# Side-chain changes in a minibinder against SigW

The target was SigW, a bacterial extracytoplasmic function (ECF) sigma factor of RNA polymerase.

Target sequence: MTGPLRIDPDRDLVLECQGEPDRGFQGAFRQLYDLYKDRVYNVCFRITGNATDAMDASQETFGILHRKVGAFRFESKFSSWVYRIAVNASIDIKRRSGARAVASLDSMRSSAVDGSSSLDIRDEDTEAPAAAASRHELEIDVQRAIDRLSPKMRAIIVLRYLESLSYEEISDSLQISLGTVKSRLSRAHAALDRELTPMLDRHFIN

Starting binder, 79 residues: MITKEELLKLPLSDRTFVFAAQFNSDDKEIEEFFKNFSKEEAFELLLAMLKVFFKRFSEKNEEKLKEVLKRFYKVYKKR

In silico complex, binder last:
Amino acid sequence: MTGPLRIDPDRDLVLECQGEPDRGFQGAFRQLYDLYKDRVYNVCFRITGNATDAMDASQETFGILHRKVGAFRFESKFSSWVYRIAVNASIDIKRRSGARAVASLDSMRSSAVDGSSSLDIRDEDTEAPAAAASRHELEIDVQRAIDRLSPKMRAIIVLRYLESLSYEEISDSLQISLGTVKSRLSRAHAALDRELTPMLDRHFIN
Amino acid sequence: MITKEELLKLPLSDRTFVFAAQFNSDDKEIEEFFKNFSKEEAFELLLAMLKVFFKRFSEKNEEKLKEVLKRFYKVYKKR
């Protein structure tokens, strides 16, 4: 336990956030934000499935970090704690969005978030239009496959395969045993592979 | 040529670029390289390659990455 805390790559920066209240906190926390903003957003996006919810979950994550970094005690890696907050915020956002249902003014946008061609408006790259459309379609299909998993399965898939966490880091982030990490990953692999296969066959096999 | 052990020590995000650097290998060399990969290890690489493929690249680099992904998926699916 204590050995990994000594070599936590975030240790000095986190300790700076925990130091004297008026000295360096804003600068140190800004550095934490810059270090984690893209990683947190990516986790949130893949769990929530759309940009609006991902932004909301990411903002909530950094709000919680801002309030609670002073209480972090290095019982696990700081990054594992950040991911735990991001996963929980993303699951909570999905529950709130599901409960608010169809009356949302963003129904058109949420239904088209992954299909929103706003990213593909960058056709000014050297990319051929047919190639851009095929890549965009594959990305939509992959996200749809992820969206068919439960939020807990999405979280472990995202942490393991998209954020490259070790089993130990996932265990710390999700607060589950290593044995549970292995068994949930096995189930999540099977579920996602089953959802991806027909889509990947369409894109890569005649 | 990188070994399986060297590849698996890399972060998942880096594995795609290293694998793509071996893009000129024929399908039998790809099959031989992955024969000792577990299903989980192969699935991890598949997802990492999909993630990188969604990034924007020049037309030539994207087509090369798509061909590498297609060849890998055919090997992956046989497992």
């Amino acid at each position: 336990m204590t050995g990994p805390l000594r070599i936590d790559p975030d240790r000095d920066l986190v300790l700076e956030c925990q130091g004297e209240p008026d000295r360096g906190f804003q600068g140190a926390f800004r550095q934490l934000y810059d270090l984690y903003k893209d990683r947190v957003y990516n986790v949130c996006f893949r769990i929530t499935g759309n940009a609006t919810d991902a932004m909301d979950a990411s903002q909530e994550t950094f709000g919680i970090l801002h309030r609670k970094v002073g209480a972090f005690r290095f019982e696990s890696k700081f990054s594992s704690w950040v991911y735990r907050i991001a996963v929980n915020a993303s699951i909570d956002i999905k529950r709130r969005s599901g409960a608010r249902a169809v009356a949302s003014l963003d129904s058109m946008r949420s239904s088209a978030v992954d299909g929103s061609s706003s990213l593909d408006i960058r056709d000014e790259d050297t990319e051929a239009p047919a190639a851009a459309a095929s890549r965009h379609e594959l990305e939509i299909d992959v996200q749809r496959a992820i969206d068919r998993l439960s939020p807990k399965m999405r979280a472990i898939i995202v942490l393991r395969y998209l954020e490259s966490l070790s089993y130990e880091e996932i265990s710390d982030s999700l607060q589950i045993s290593l044995g549970t990490v292995k068994s949930r990953l096995s189930r999540a692999h099977a579920a996602l592979d089953r959802e991806l296969t027909p889509m990947l066959d369409r894109h890569f096999i005649n | 040529m990188i070994t399986k052990e060297e590849l698996l020590k890399l972060p998942l995000s880096d594995r795609t670029f290293v694998f793509a650097a071996q893009f000129n290998s024929d399908d039998k060399e790809i099959e031989e390289f992955f024969k000792n990969f577990s299903k989980e290890e192969a699935f991890e690489l598949l997802l990492a390659m999909l993630k990188v493929f969604f990034k924007r690249f020049s037309e030539k680099n994207e087509e090369k990455l798509k061909e590498v992904l297609k060849r890998f998926y055919k090997v992956y699916k046989k497992r």

The site was a mostly helical surface of SigW, comprising mainly the stretch around Leu138, the helix end at Tyr161 and the run from His189 to Ile205. All structures were computed, and each effect on binding was judged from the modelled interface, not measured. Every variant was built on, and compared with, the best design so far, called the reference.

## Helix 2, helix 4 and the following loop

L12K, in binder helix 2, had no clear predicted effect. Leu12 had rested against target Arg160, Tyr161 and Ser164, with a backbone hydrogen bond to Ser164. Lysine gave these up and put a positive charge near Arg160. The contacts did not explain this tolerance, and leucine stayed.

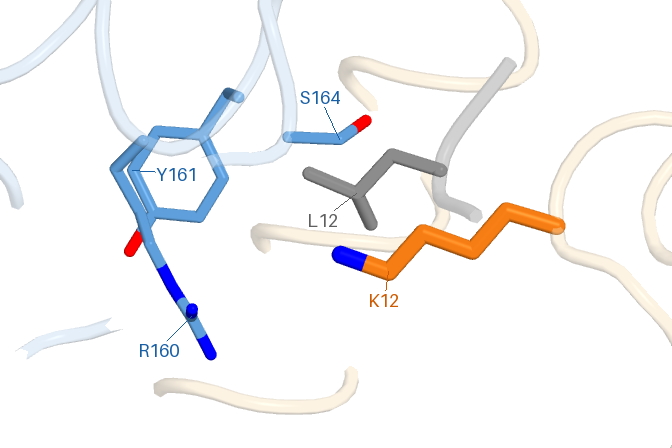
L12K beside target Arg160, Tyr161 and Ser164, with the old side chain gray, the new one orange and target residues blue. In every panel, a dashed line is a polar contact in that particular model; some don't hold up in repeat predictions, and the text doesn't count them.

F43E, in helix 4, was predicted to destabilize the complex and was dropped. Phe43 had lain against target Tyr161, His189, Leu192, Asp193 and Leu196, whereas the glutamate variant could not be placed reliably. A negative charge beside Asp193 was a plausible cause.

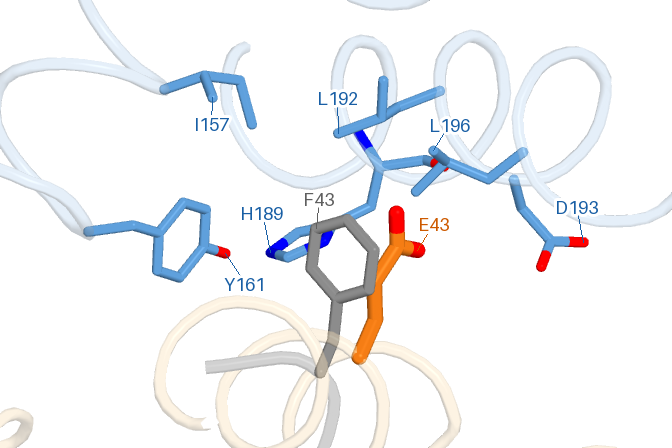
F43E with target Tyr161, His189, Leu192, Asp193 and Leu196.

R56Y, in the loop after helix 4, left expected affinity about the same. It removed a positive charge near target Arg135, but tyrosine found no lasting partner. Shifts elsewhere, including binder Phe57 settling against Arg135, brought no net benefit, so the reference stood.

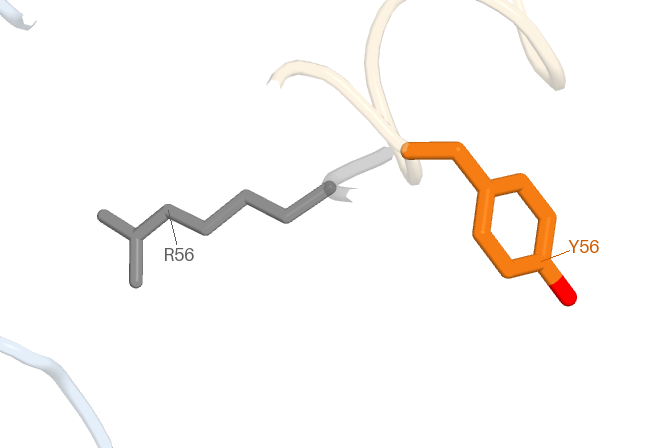
R56Y, with the old binder overlaid on the new pose.

The predicted effect of F43V was neutral, and it was not kept. Valine reached only target His189, while binder Glu40 and Glu44 gained hydrogen bonds to target His189 and Tyr167, respectively. Either these compensated, or the ring mattered less than its broad contact suggested.

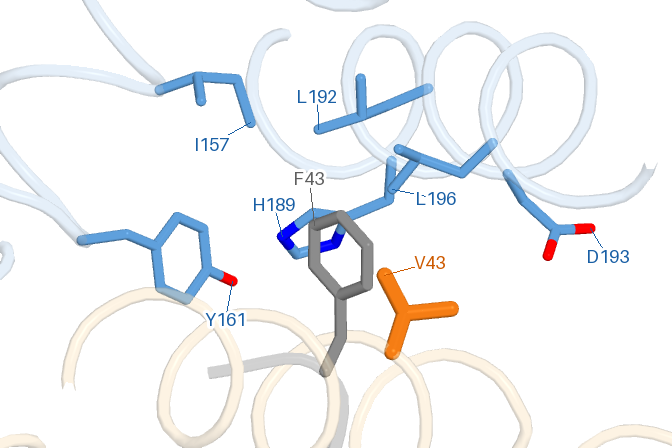
F43V with target Tyr161, His189, Leu192, Asp193 and Leu196.

## Helices 4 and 5 along the target's Asp193 stretch

K39R, in helix 4, was predicted to stabilize the complex and became the reference. Lys39 had lacked a consistent partner, but arginine formed a salt bridge with target Asp193, and binder Glu40 came against target Ser186. Arginine's longer reach and broad charged tip probably suited the carboxylate.

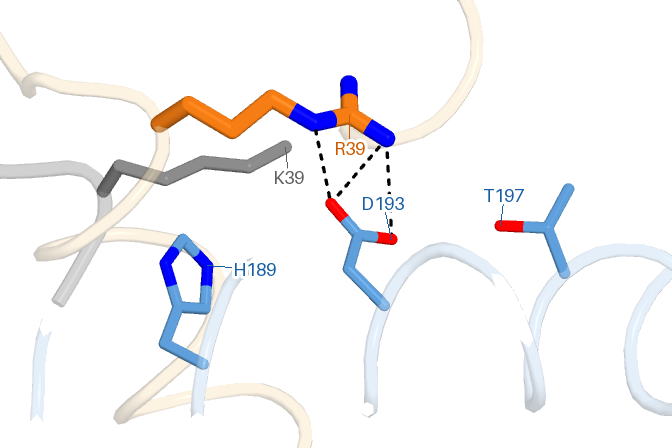
K39R near target His189, Asp193 and Thr197.

For Y73H, in helix 5, the predicted effect was negative, so tyrosine stayed. Histidine still hydrogen-bonded to target Asp201 and touched Thr197, Leu200 and Phe204. However, it lost the hydrogen bond to the Thr197 backbone and the packing against Asp201 and Ile205. The smaller ring seemed unable to span this partly polar, partly hydrophobic patch.

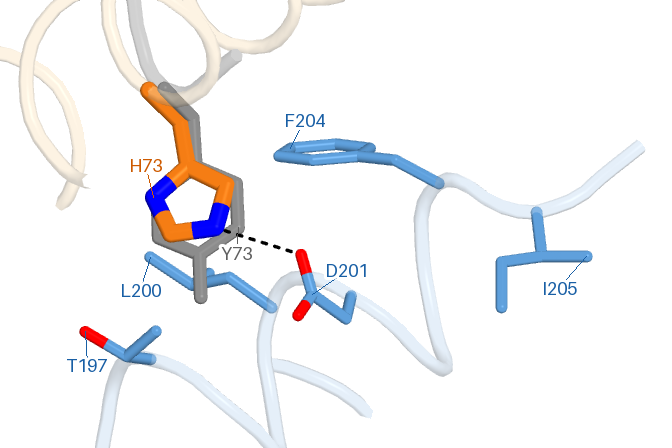
Y73H among target Thr197, Leu200, Asp201, Phe204 and Ile205.

F43W/E44D, in helix 4, was expected to reduce affinity sharply and was discarded. Phe43 had covered the surface around target Leu192, while Glu44 had made a salt bridge to target Arg160, touched Tyr161 and hydrogen-bonded to Tyr167. The variant gave no trustworthy binding geometry. Tryptophan may have been too bulky or aspartate too short, but neither was tested alone.

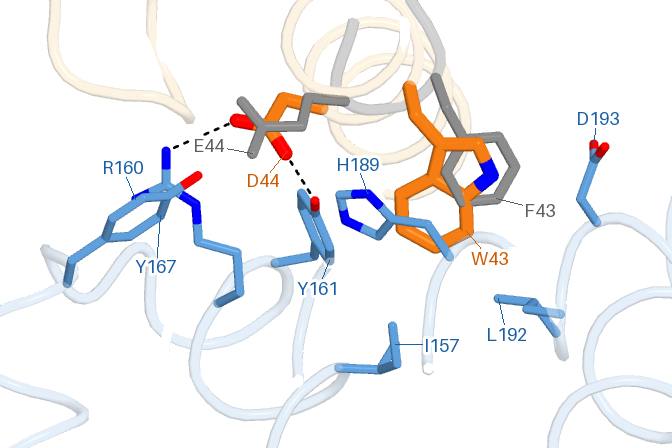
F43W/E44D with target Arg160, Tyr161, Tyr167, His189 and Leu192.

## The patches around target Tyr161 and Asp193

L12I was predicted neither to stabilize nor to destabilize the complex, and the reference kept leucine. Isoleucine met target Arg160 and Tyr161 just as leucine had, consistent with their similar size and hydrophobicity.

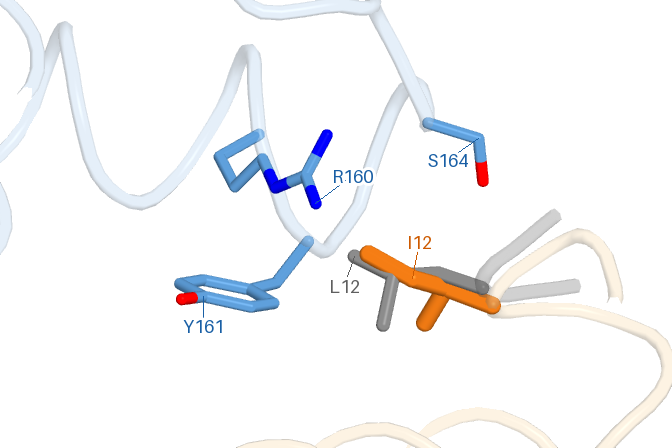
L12I beside target Arg160, Tyr161 and Ser164.

With Y76F, in helix 5, expected affinity hardly moved. Removing the hydroxyl cost the hydrogen bond to target Asp193 and left the ring only grazing Asp193 and Thr197. That bond appeared dispensable, perhaps because binder Arg39 also engaged Asp193. The change was not adopted.

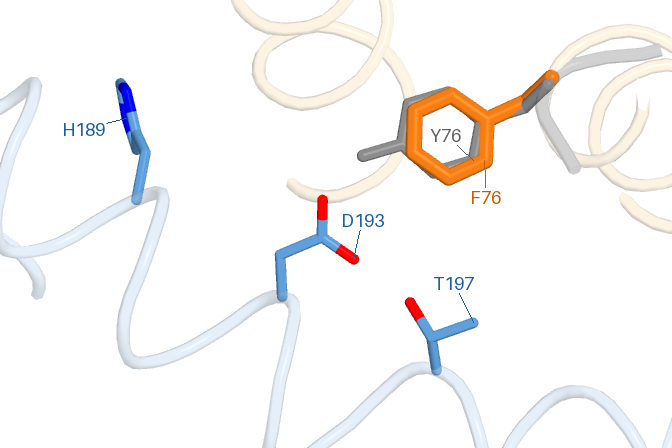
Y76F near target His189, Asp193 and Thr197.

K51F, in helix 4, was expected to enhance affinity and was carried forward. Lys51 had touched target Leu162 and hydrogen-bonded to its backbone and to Ser164. Phenylalanine instead nestled among target Ile146, Ile157, Tyr161 and Leu162, while binder Lys55 took over the backbone bond. Covering this hydrophobic cluster was probably worth more than the original polar contacts.

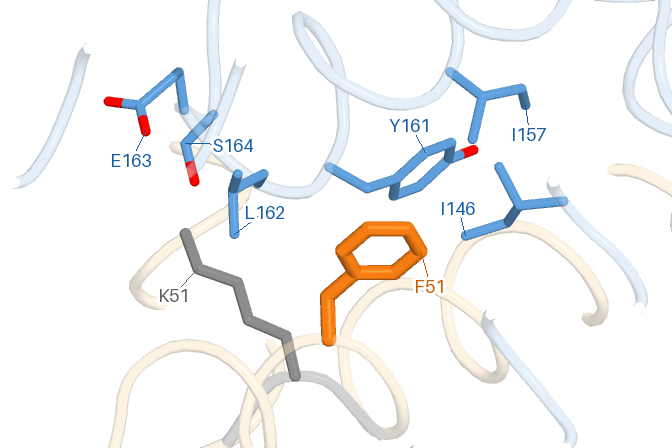
K51F among target Ile146, Ile157, Tyr161, Leu162 and Ser164.

L12I/S13H, in helix 2, had a positive predicted effect, and both changes entered the reference. Ser13 had only brushed target Ser164. His13 lay against it and hydrogen-bonded to the backbone of target Tyr161 and Leu162. Ile12 kept leucine's packing, and both new residues made backbone hydrogen bonds to Ser164. The earlier neutral L12I pointed toward His13 as the cause, although that test preceded K51F and a joint effect remained possible.

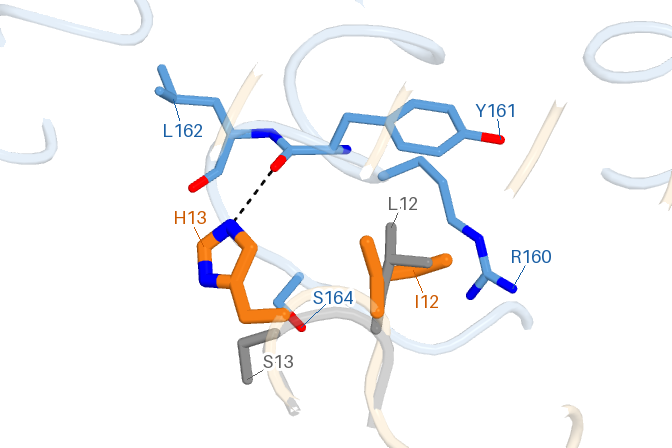
L12I/S13H beside target Arg160, Tyr161, Leu162 and Ser164, with the old binder overlaid on the new pose.

## The rings of helices 2 and 4

F43L made little difference to predicted stability and was set aside. Leucine stayed against target His189 and Asp193 but no longer reached Leu192 or Leu196. As with valine, a smaller nonpolar side chain seemed sufficient.

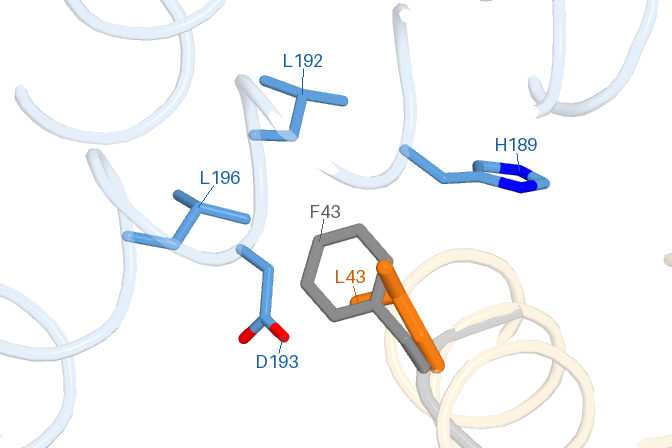
F43L with target His189, Leu192, Asp193 and Leu196.

For F54L, late in helix 4, the predicted effect was negligible. Leucine preserved the packing against target Leu138, Glu139 and Val142, suggesting that this patch did not require an aromatic ring. The reference retained Phe54.

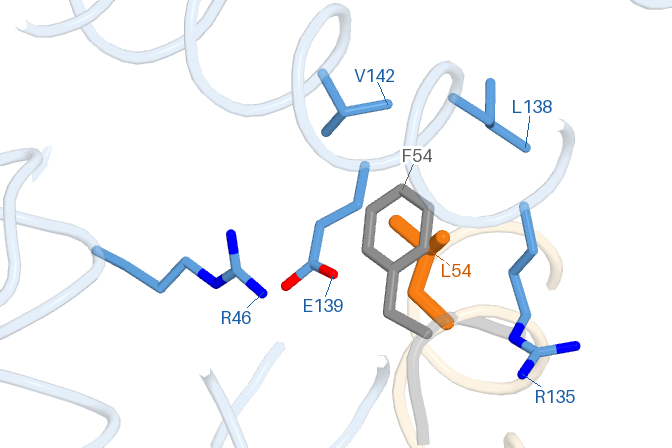
F54L near target Leu138, Glu139 and Val142.

F53Y, at the neighboring binder position, was expected to leave affinity essentially unchanged and was not taken up. Either ring leaned on target Arg135 and Leu138, and the added hydroxyl gained no hydrogen bond to the target.

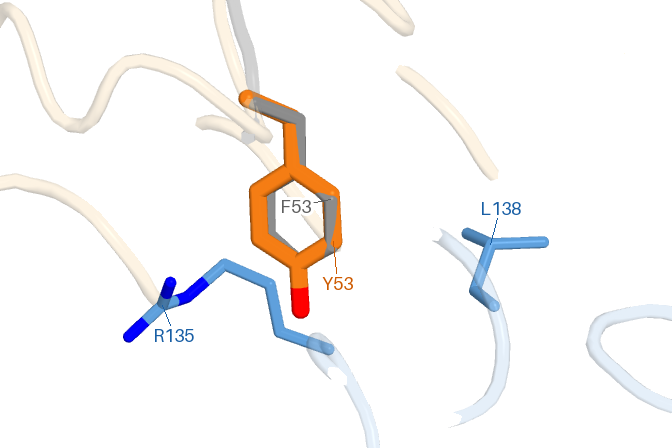
F53Y beside target Arg135 and Leu138.

H13F came out level with the reference in predicted stability, so histidine remained. Phenylalanine lost the hydrogen bonds to the backbone of target Tyr161 and Leu162, but rested on Leu162 and Ser164 and kept the backbone bond to Ser164. Filling this space with a ring may therefore have mattered more than histidine's polar atoms.

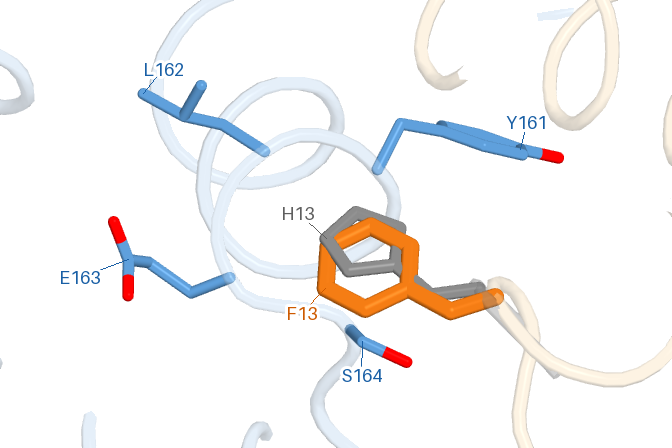
H13F beside target Tyr161, Leu162, Glu163 and Ser164.

F43R produced no appreciable shift in expected affinity and was not kept. Arginine gave up target Leu192 and Leu196, stayed against His189 and Asp193, and formed a salt bridge with Asp193. Its contrast with glutamate suggested that the sign of the charge mattered here.

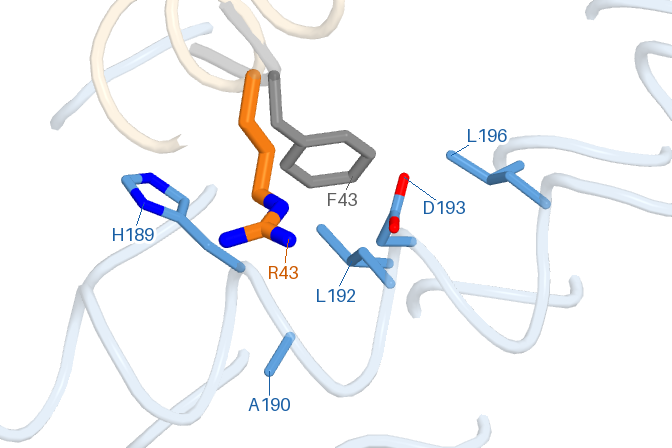
F43R with target His189, Leu192, Asp193 and Leu196.

## The whole interface

The best design carried L12I/S13H/K39R/K51F. It was predicted to form a far more stable complex than the starting binder, with a confidently modelled interface.

Final binder: MITKEELLKLPIHDRTFVFAAQFNSDDKEIEEFFKNFSREEAFELLLAMLFVFFKRFSEKNEEKLKEVLKRFYKVYKKR

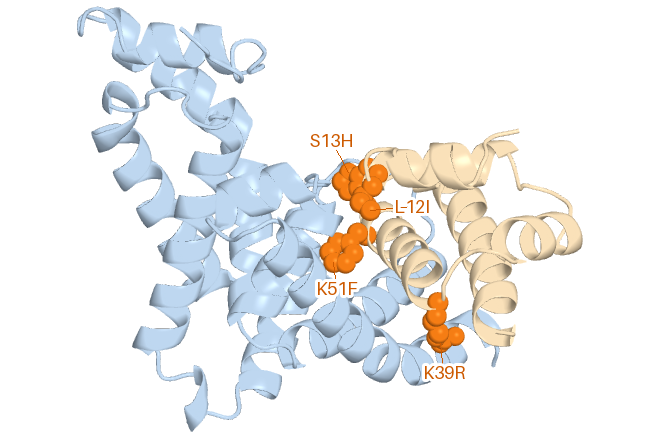
The final complex, with the target pale blue, the binder pale orange and side chains that differ from the start as orange spheres.

The predictions favored a hydrophobic face on binder helix 4, with phenylalanine at position 51 against target Ile146, Tyr161 and Leu162. Near target Leu138, binder position 53 accepted phenylalanine or tyrosine, and position 54 phenylalanine or leucine. In helix 2, they favored Ile12 together with a ring at position 13, either histidine or phenylalanine, beside target Ser164.

Along the target's Asp193 stretch, they preferred arginine to lysine at binder position 39, apparently for its salt bridge, and tyrosine to histidine at position 73, where it combined packing with hydrogen bonds. The hydroxyl of binder Tyr76 was optional, and position 43 tolerated phenylalanine, valine, leucine or arginine. The changes to avoid, by these predictions, were glutamate at 43, histidine at 73, and tryptophan at 43 combined with aspartate at 44.